Designing a minibinder against an EF-hand protein from Hexamita inflata

The target is an EF-hand protein from Hexamita inflata, possibly a single domain of it.

Target sequence: MDRFRRIDQGGKNYIDANDLQVAFSTPASKYPIVGARMLLRLFADGSQMNFEQFVNMSKFIQQVLIAFKRHSPQGMQIAQFRAAIQELGIFIEEQTSISMYQLALDMNNNHFGLLEFQFVVVFLRLGEQLFNSWTGDGDGLLHIGYERMLCLLMWFM

Starting binder sequence: SAKELKKKLREKIKRMRKVVKYMSPKQRKIFNRMLDRMEKFLDRVDDDDDPEEIFDFMENQLEDAASELGFSDRIRDKFVDFVKNQFF

The two are predicted to dock like this:
Amino acid sequence: MDRFRRIDQGGKNYIDANDLQVAFSTPASKYPIVGARMLLRLFADGSQMNFEQFVNMSKFIQQVLIAFKRHSPQGMQIAQFRAAIQELGIFIEEQTSISMYQLALDMNNNHFGLLEFQFVVVFLRLGEQLFNSWTGDGDGLLHIGYERMLCLLMWFM
Amino acid sequence: SAKELKKKLREKIKRMRKVVKYMSPKQRKIFNRMLDRMEKFLDRVDDDDDPEEIFDFMENQLEDAASELGFSDRIRDKFVDFVKNQFF
């Protein structure tokens, strides 16, 4: 509750994208607003996150942090990135992993730290959710179309 | 500004052309045609034009490409809405 109240800058009893961007940004690195919007699409019903949805998002972010720390004690290159997303249950081809890693580098002045890793994991999770929802294939299988959809969605990041 | 958006989109077009190798030959043809139209449009846009013209053109190209790919109206609308909410 205290963290929810601190992130809710206006005391609105909900968290919006600007609140999330501020919460995840550091003095050295501004979290992309697109990334904050993707989190709302994953965990909120619209553009506003209530307390229960915030708790669910926080559990996910903790898993992301654990995976990042486990695989990046000396920094995260492509091999560590691939191992970390596999721990989170994300299985994509090597070239797709390279494309996602490069996307994050391009967005953040060739820096790949926790925030960049979080951004890419959020993107991949949202892509999986959208693919399953849009195709009507809810069995969790990642088919030939999923990675092609990811390539298309990268255009708009 | 329109100048900055054009630069960003040209870089994205170049990146997309590299990733289309993961698509089927039919999908690759459709996306490359879409990208060609986008590049030609950007060549015509002045640096001080309204960026909304660029966004509107891009949306129309996405709708056309999705329709050519055989997306149902439901899937096409969801895809276009997602792109608008993430990019704009």
């Amino acid at each position: 509750m205290d963290r929810f109240r601190r992130i809710d800058q206006g005391g609105k009893n909900y968290i919006d994208a600007n609140d999330l961007q501020v919460a995840f940004s550091t003095p050295a690195s501004k979290y992309p607003i697109v990334g904050a919007r993707m989190l709302l699409r994953l965990f909120a019903d619209g553009s506003q996150m209530n307390f229960e949805q915030f708790v669910n998002m926080s559990k996910f972010i903790q898993q992301v942090l654990i995976a990042f720390k486990r695989h990046s004690p000396q920094g995260m290159q492509i091999a560590q990135f691939r191992a970390a997303i596999q721990e989170l249950g994300i299985f994509i081809e090597e070239q797709t992993s390279i494309s996602m890693y490069q996307l994050a580098l391009d967005m953040n002045n060739n820096h790949f730290g926790l925030l960049e890793f979080q951004f890419v994991v959020v993107f991949l999770r949202l892509g999986e959710q959208l693919f399953n929802s849009w195709t009507g294939d809810g069995d969790g299988l990642l088919h030939i179309g999923y990675e092609r959809m990811l390539c298309l969605l990268m255009w708009f990041m | 500004s329109a100048k900055e958006l054009k630069k960003k989109l040209r870089e994205k077009i170049k990146r997309m052309r590299k990733v289309v190798k993961y698509m089927s030959p039919k999908q690759r043809k459709i996306f490359n045609r879409m990208l060609d139209r986008m590049e030609k449009f950007l060549d015509r846009v002045d640096d001080d034009d309204d960026p909304e013209e660029i966004f509107d053109f891009m949306e129309n190209q996405l709708e056309d490409a999705a329709s050519e790919l055989g997306f149902s109206d439901r899937i096409r609308d969801k895809f276009v809405d997602f792109v608008k909410n993430q990019f704009f």

All structures and binding outcomes here are computational predictions, not measurements.

The first candidate carries Met16Trp and Val19Glu in binder helix 1, and it underperforms the starting design in silico. Neither design docks reliably, so contacts cannot explain the difference. The start remains the running best.

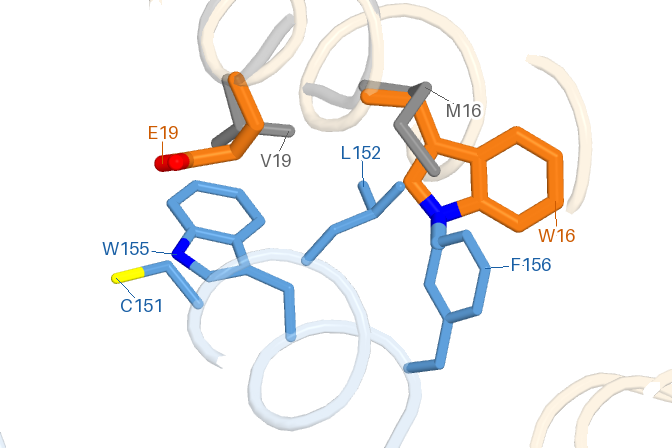
Met16Trp and Val19Glu near target Cys151, Leu152, Trp155 and Phe156, with the old binder laid onto the new pose; in close-ups, old side chains are gray, new ones orange and target residues blue. These views use one predicted model apiece and draw its polar contacts as dashes; only those that persist from model to model count as bonds in the text.

With Ile13Arg and Tyr22Glu, also in helix 1, predicted affinity falls. Both substitutions put a charge in place of a largely hydrophobic side chain, but the binder's placement is still too uncertain to interpret.

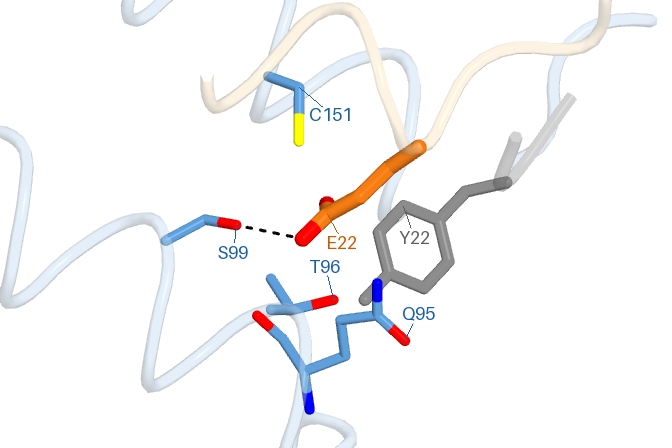
Tyr22Glu with target Gln95, Thr96, Ser99 and Cys151.

Leu62Val in helix 3 and Asn85Arg in helix 4 together underperform the start in silico. Again there is no dependable model of the complex to say why.

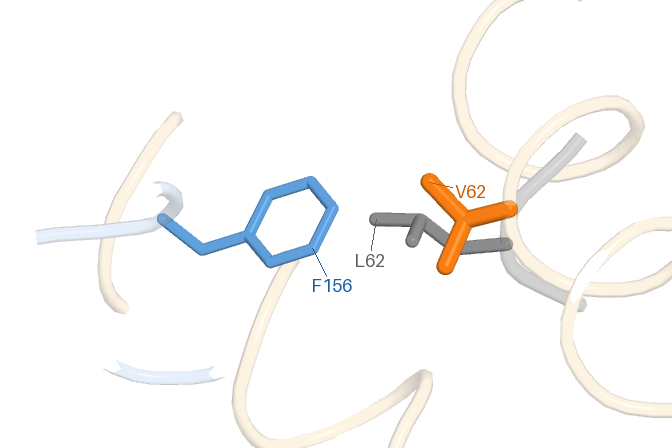
Leu62Val beside target Phe156.

Met58Gln in helix 3 and Phe79Met in helix 4 raise predicted affinity sharply, and this candidate becomes the running best. The binder now has a well-defined position. Met79 lies against target Trp134, Met149, Leu152 and Leu153, while Gln58 grazes target Phe156. Flexible methionine may fit this hydrophobic patch better than a rigid ring, though the two substitutions are not tested separately.

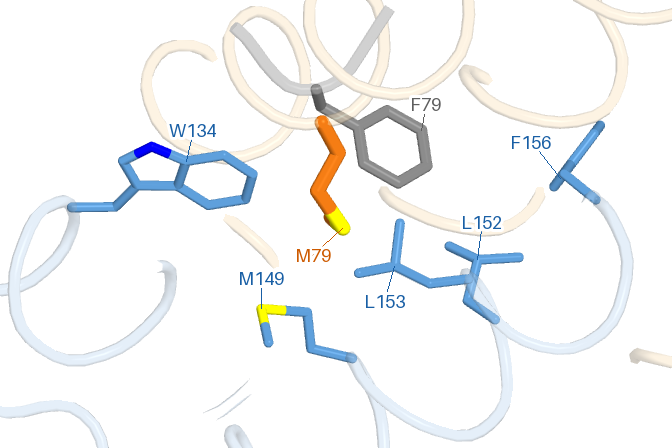
Phe79Met with target Trp134, Met149, Leu152, Leu153 and Phe156.

The next candidate combines Leu69Phe, Phe71His and Lys78His, and falls far below the running best in silico. Leu69, in helix 3, had rested on target Leu152 and made a backbone hydrogen bond to Arg148. Phe71, in the following loop, had covered target Gly145, Arg148 and Met149, and Lys78 had leaned on target Trp134. The candidate no longer docks reliably, perhaps because added bulk and polar rings disturb this patch.

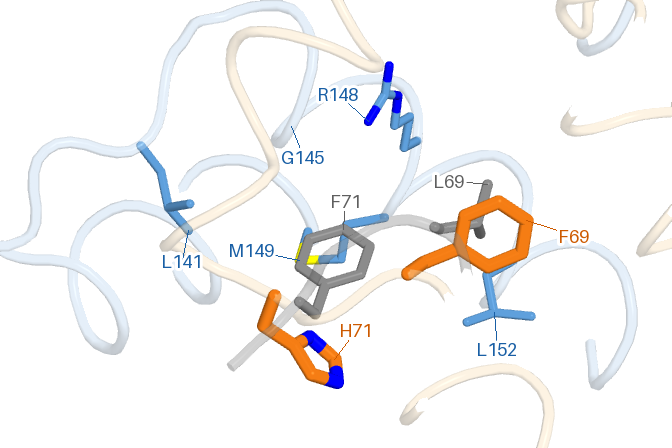
Phe71His and Leu69Phe, laid onto the earlier design's pose, with target Leu141, Gly145, Arg148, Met149 and Leu152.

Predicted affinity falls with Arg15Asn in helix 1 and Phe31Trp in helix 2. Asn15 hydrogen-bonds to target Asp106, where arginine had lain against Asp106 and Met107. Trp31 keeps target Cys151 and Leu152 and adds Trp155. However, binder Val19 loses target Leu103 and binder Met23 loses target Cys151, so the gains may come at the cost of how helix 1 sits.

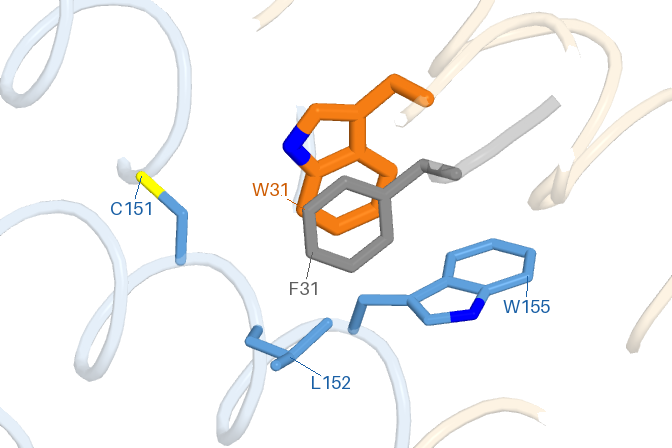
Phe31Trp with target Cys151, Leu152 and Trp155.

Lys18Leu, Ala65Leu and Phe87Tyr leave predicted affinity about level, and the running best stays. In helix 3, Leu65 reaches target Leu152 and Phe156, where alanine only brushed Leu152. In helix 4, Tyr87 trades packing on target Val34, Phe156 and Met157 for a hydrogen bond to the Phe156 backbone. Leu18 gives up a faint contact with target Asp106. Gains and losses may simply cancel.

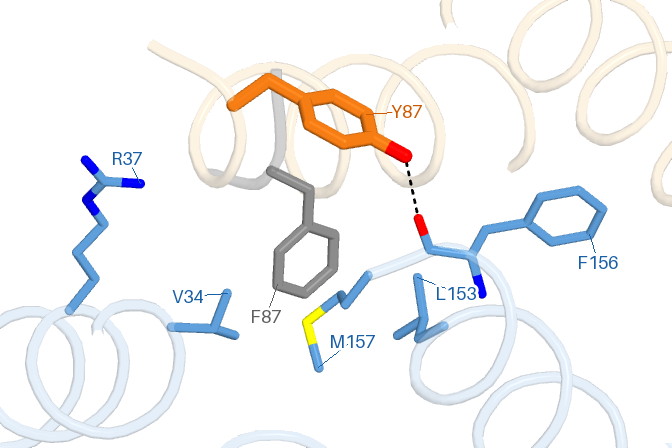
Phe87Tyr with target Val34, Arg37, Leu153, Phe156 and Met157.

A candidate with Ala66Phe and Gln86His underperforms by a wide margin in silico. Ala66, in helix 3, had only skimmed target Leu152, and Gln86, in helix 4, target Arg37 and Arg41, yet the binder's placement becomes uncertain. One possibility is that position 66 has no room for a ring.

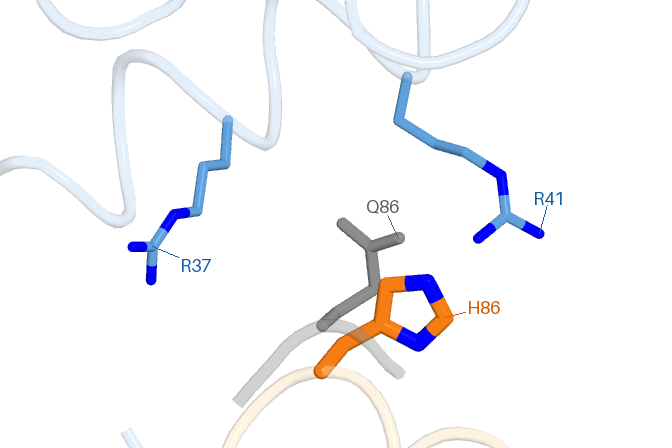
Gln86His with target Arg37 and Arg41.

With Lys12Asn and Phe71Asp, predicted affinity drops steeply. Lys12, in helix 1, had lain along target Trp155 and hydrogen-bonded to the Met157 backbone, and the candidate has no reliable docked position. Asparagine may be too short to stand in for lysine, and aspartate cannot supply the nonpolar face that Phe71 offered target Gly145 and Met149.

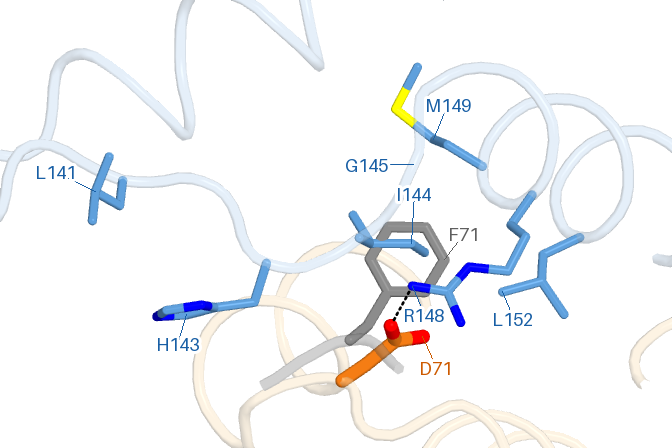
Phe71Asp with target Leu141, His143, Ile144, Gly145, Arg148, Met149 and Leu152.

Arg15Trp and Lys78Tyr also bring a large fall in predicted affinity. Long, positive side chains that met target Asp106 and Met107 (from Arg15) and Trp134 (from Lys78) become bulky rings, and the complex is no longer well defined. Flexibility or charge may matter at these positions, since the earlier replacements also came in weaker candidates.

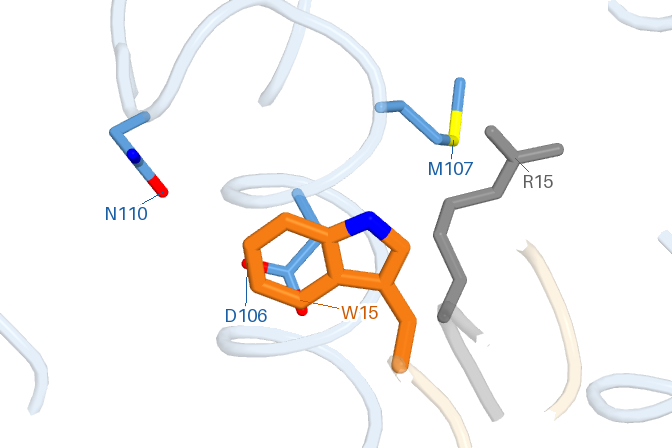
Arg15Trp with target Asp106, Met107 and Asn110.

Ser24Pro, in the loop after helix 1, and Gln27Asp, in helix 2, outperform the running best in silico and are carried forward. Gln27 had only brushed target Glu147, Arg148 and Cys151, whereas Asp27 forms a salt bridge with Arg148. Pro24 drops serine's light contact with target Gln95 but may stiffen the loop. Elsewhere, binder Leu9 gains target Trp155, and binder Arg74 loses a salt bridge to target Asp139. The new charge pair plausibly contributes.

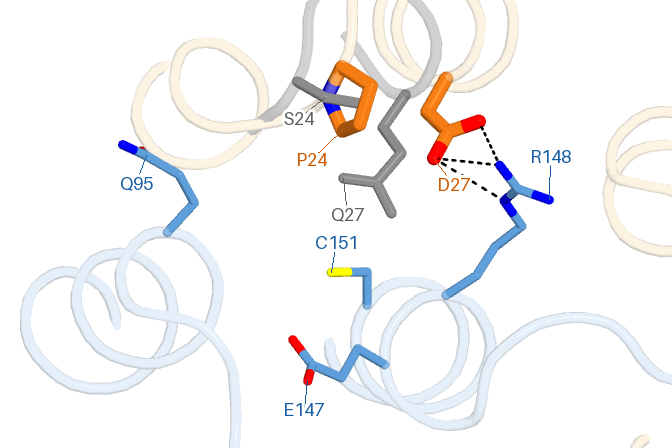
Gln27Asp and Ser24Pro with target Gln95, Glu147, Arg148 and Cys151.

Lys12Arg, together with Phe31Arg and Met34Phe in helix 2, lowers predicted affinity. Arg12 stays on target Trp155 and bonds to its backbone, but lacks lysine's hydrogen bond to the Met157 backbone. Arg31 keeps target Leu152 and swaps packing on Cys151 for a hydrogen bond to its backbone. Phe34 meets target Trp155 as methionine did. The lost bond at position 12 is one possible cost.

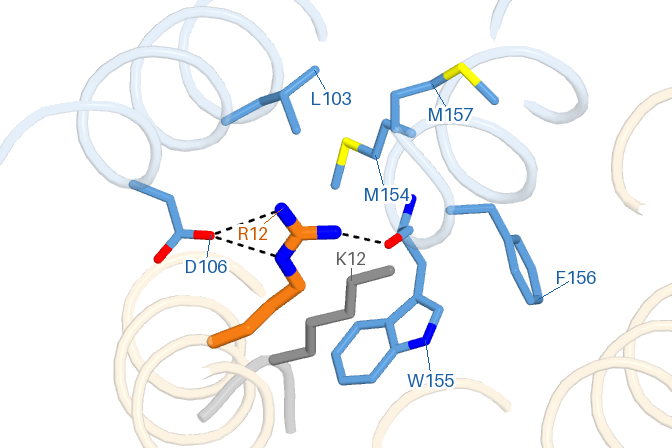
Lys12Arg with target Leu103, Asp106, Met154, Trp155, Phe156 and Met157.

When Phe31Arg and Met34Phe come with Ile75Phe instead, predicted affinity rises, and all three enter the running best. In helix 4, Ile75 had touched only target Trp134, while the larger Phe75 also reaches Phe131, Thr135 and Met149. Arg31 rests on target Leu152 and Phe34 on Trp155. The previous candidate shares those two substitutions, so the difference between the candidates points to Phe75 filling this hydrophobic patch, to keeping Lys12, or to both.

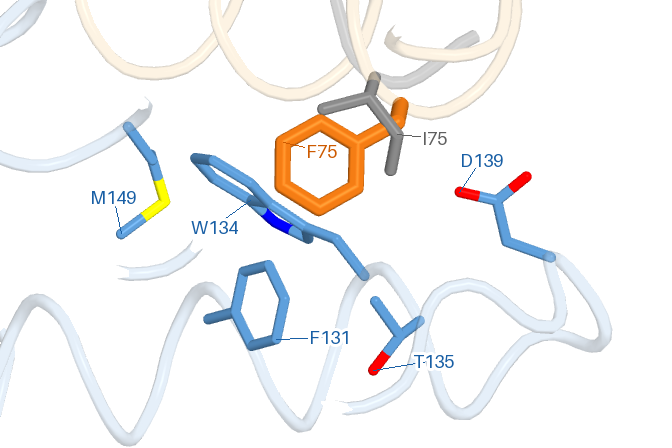
Ile75Phe with target Phe131, Trp134, Thr135, Asp139 and Met149.

The candidate with Leu69Glu and Phe71Val underperforms badly in silico. Glu69 gains a salt bridge to target Arg148 but leaves Leu152, and Val71 gives up target Gly145, Arg148 and Met149. Both now touch target Ile144, while binder Leu9, Lys12 and Ile13 all come away from target Trp155. The binder seems to shift, and the salt bridge apparently cannot make up for the lost packing.

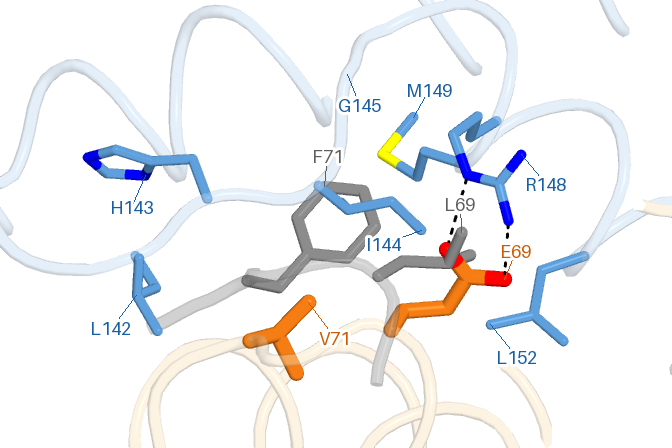
Phe71Val and Leu69Glu with target Leu142, His143, Ile144, Gly145, Arg148, Met149 and Leu152.

Asp73Glu, Gln86Asp and Phe87Leu, all in helix 4, make no clear difference to predicted affinity and are not kept. Position 73 stays off the target. Asp86 exchanges a hydrogen bond to the backbone of target Arg37 for a salt bridge with Arg41. Leu87 keeps target Val34, trades Phe156 for Met157 and adds a backbone hydrogen bond to Arg37. This end of the helix seems to accept alternative contacts.

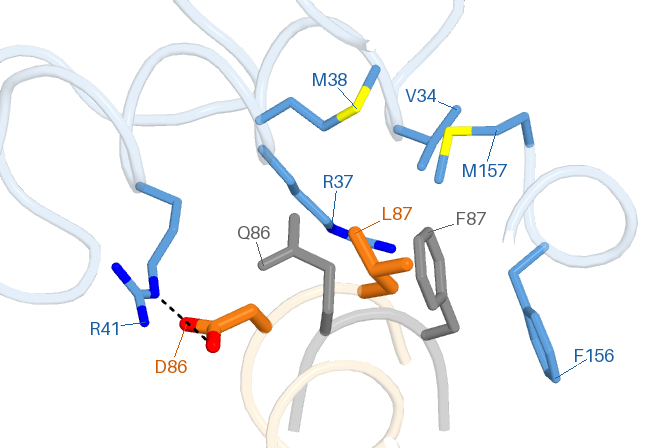
Phe87Leu and Gln86Asp with target Val34, Arg37, Met38, Arg41, Phe156 and Met157.

Predicted affinity falls sharply with Leu62Phe and Ala66Val in helix 3. Phe62 meets target Leu152 and Phe156 just as leucine did, and Val66 presses on Leu152 more than alanine. Yet binder Met38 loses target Trp155, and binder Gln86 loses its hydrogen bond to target Arg37. Extra bulk may push neighbouring helices out of place, which would also fit the earlier result with Ala66Phe.

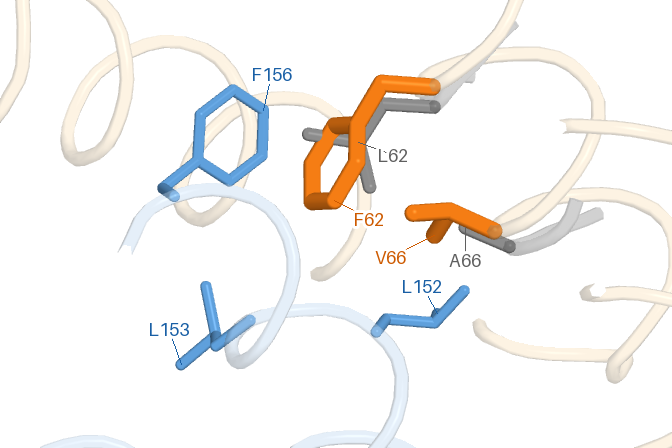
Leu62Phe and Ala66Val with target Leu152, Leu153 and Phe156.

Val19Glu, Pro24Ser and Asp27Gln leave the candidate far behind the running best in silico. Val19 had sat against target Ser99, Gln102 and Leu103, Pro24 by now against target Gln95, and Asp27 had paired with target Arg148. The binder now fails to dock reliably. Earlier designs docked with Ser24 and Gln27, so a charge in valine's snug site is the likelier cause, though it is not isolated.

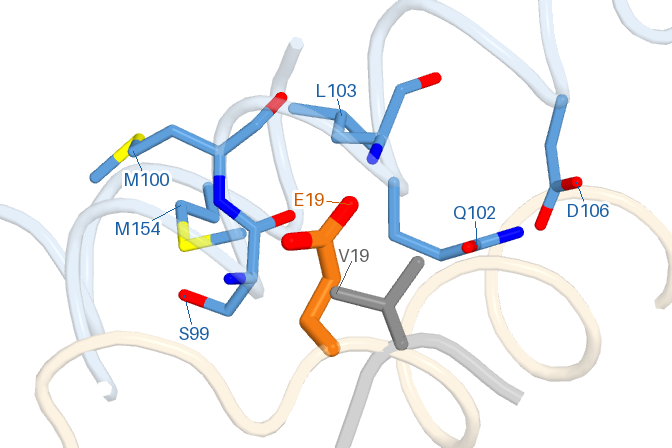
Val19Glu, laid onto the earlier design's pose, with target Ser99, Met100, Gln102, Leu103, Asp106 and Met154.

With Lys12Ala, Phe34Leu and Phe87Asn, predicted affinity falls a long way. Ala12 loses both the packing and the backbone hydrogen bond to target Trp155, although Leu34 still touches that residue. Asn87 leaves target Val34 and Phe156 and merely grazes Arg37. Reduced cover over the target's adjacent aromatic rings, Trp155 and Phe156, probably accounts for much of the fall.

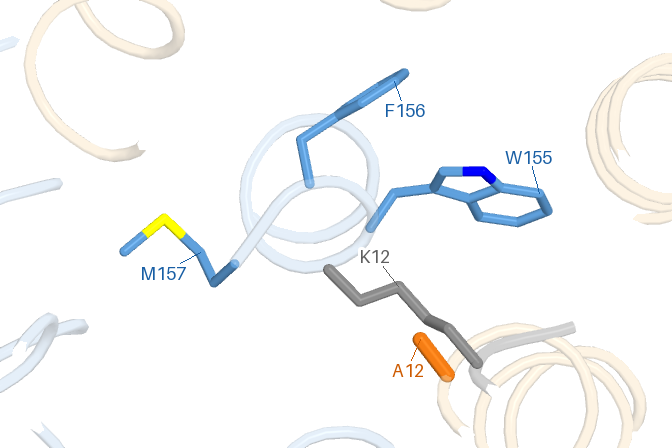
Lys12Ala with target Trp155, Phe156 and Met157.

The best design overall carries Ser24Pro, Gln27Asp, Phe31Arg, Met34Phe, Met58Gln, Ile75Phe and Phe79Met. It far outperforms the start in silico, and its interface is predicted with confidence.

Final binder sequence: SAKELKKKLREKIKRMRKVVKYMPPKDRKIRNRFLDRMEKFLDRVDDDDDPEEIFDFQENQLEDAASELGFSDRFRDKMVDFVKNQFF

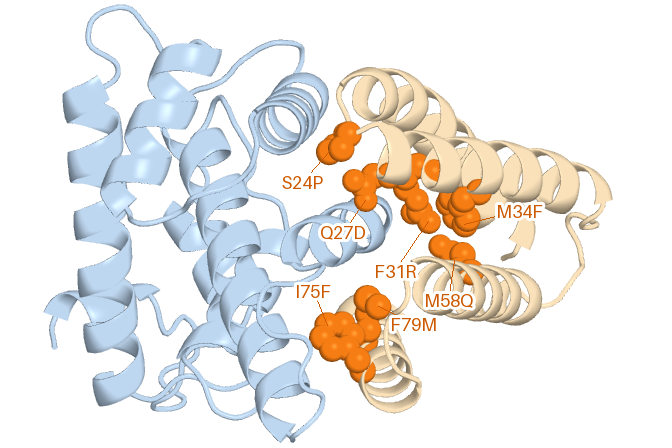
The whole final complex, with the target pale blue, the binder pale orange and side chains that differ from the start as orange spheres.

The predictions favor a binder that wraps the target's hydrophobic C-terminal helix. Target Trp155 is surrounded by binder Leu9, Lys12, Ile13, Met16, Phe34, Leu35 and Met38, with a hydrogen bond from Gln58. Target Leu152 and Phe156 are covered by side chains including binder Leu62, Leu69, Val83 and Phe87. The patch around target Trp134 and Met149 suits a large aromatic at binder position 75 and flexible methionine at 79, with phenylalanine at 71 alongside. Around this core, the models favor lysine at 12, a small hydrophobic residue at 19, an acid at 27 facing target Arg148, and long positive side chains at 15 and 78. Position 87 appears to accept leucine or tyrosine as well as phenylalanine.

The predictions argue against extra bulk at binder positions 62 and 66, charge at 19, smaller or polar residues at 71, and trading hydrophobic packing for a salt bridge at 69. Every candidate changes several residues at once, so each of these preferences is an inference.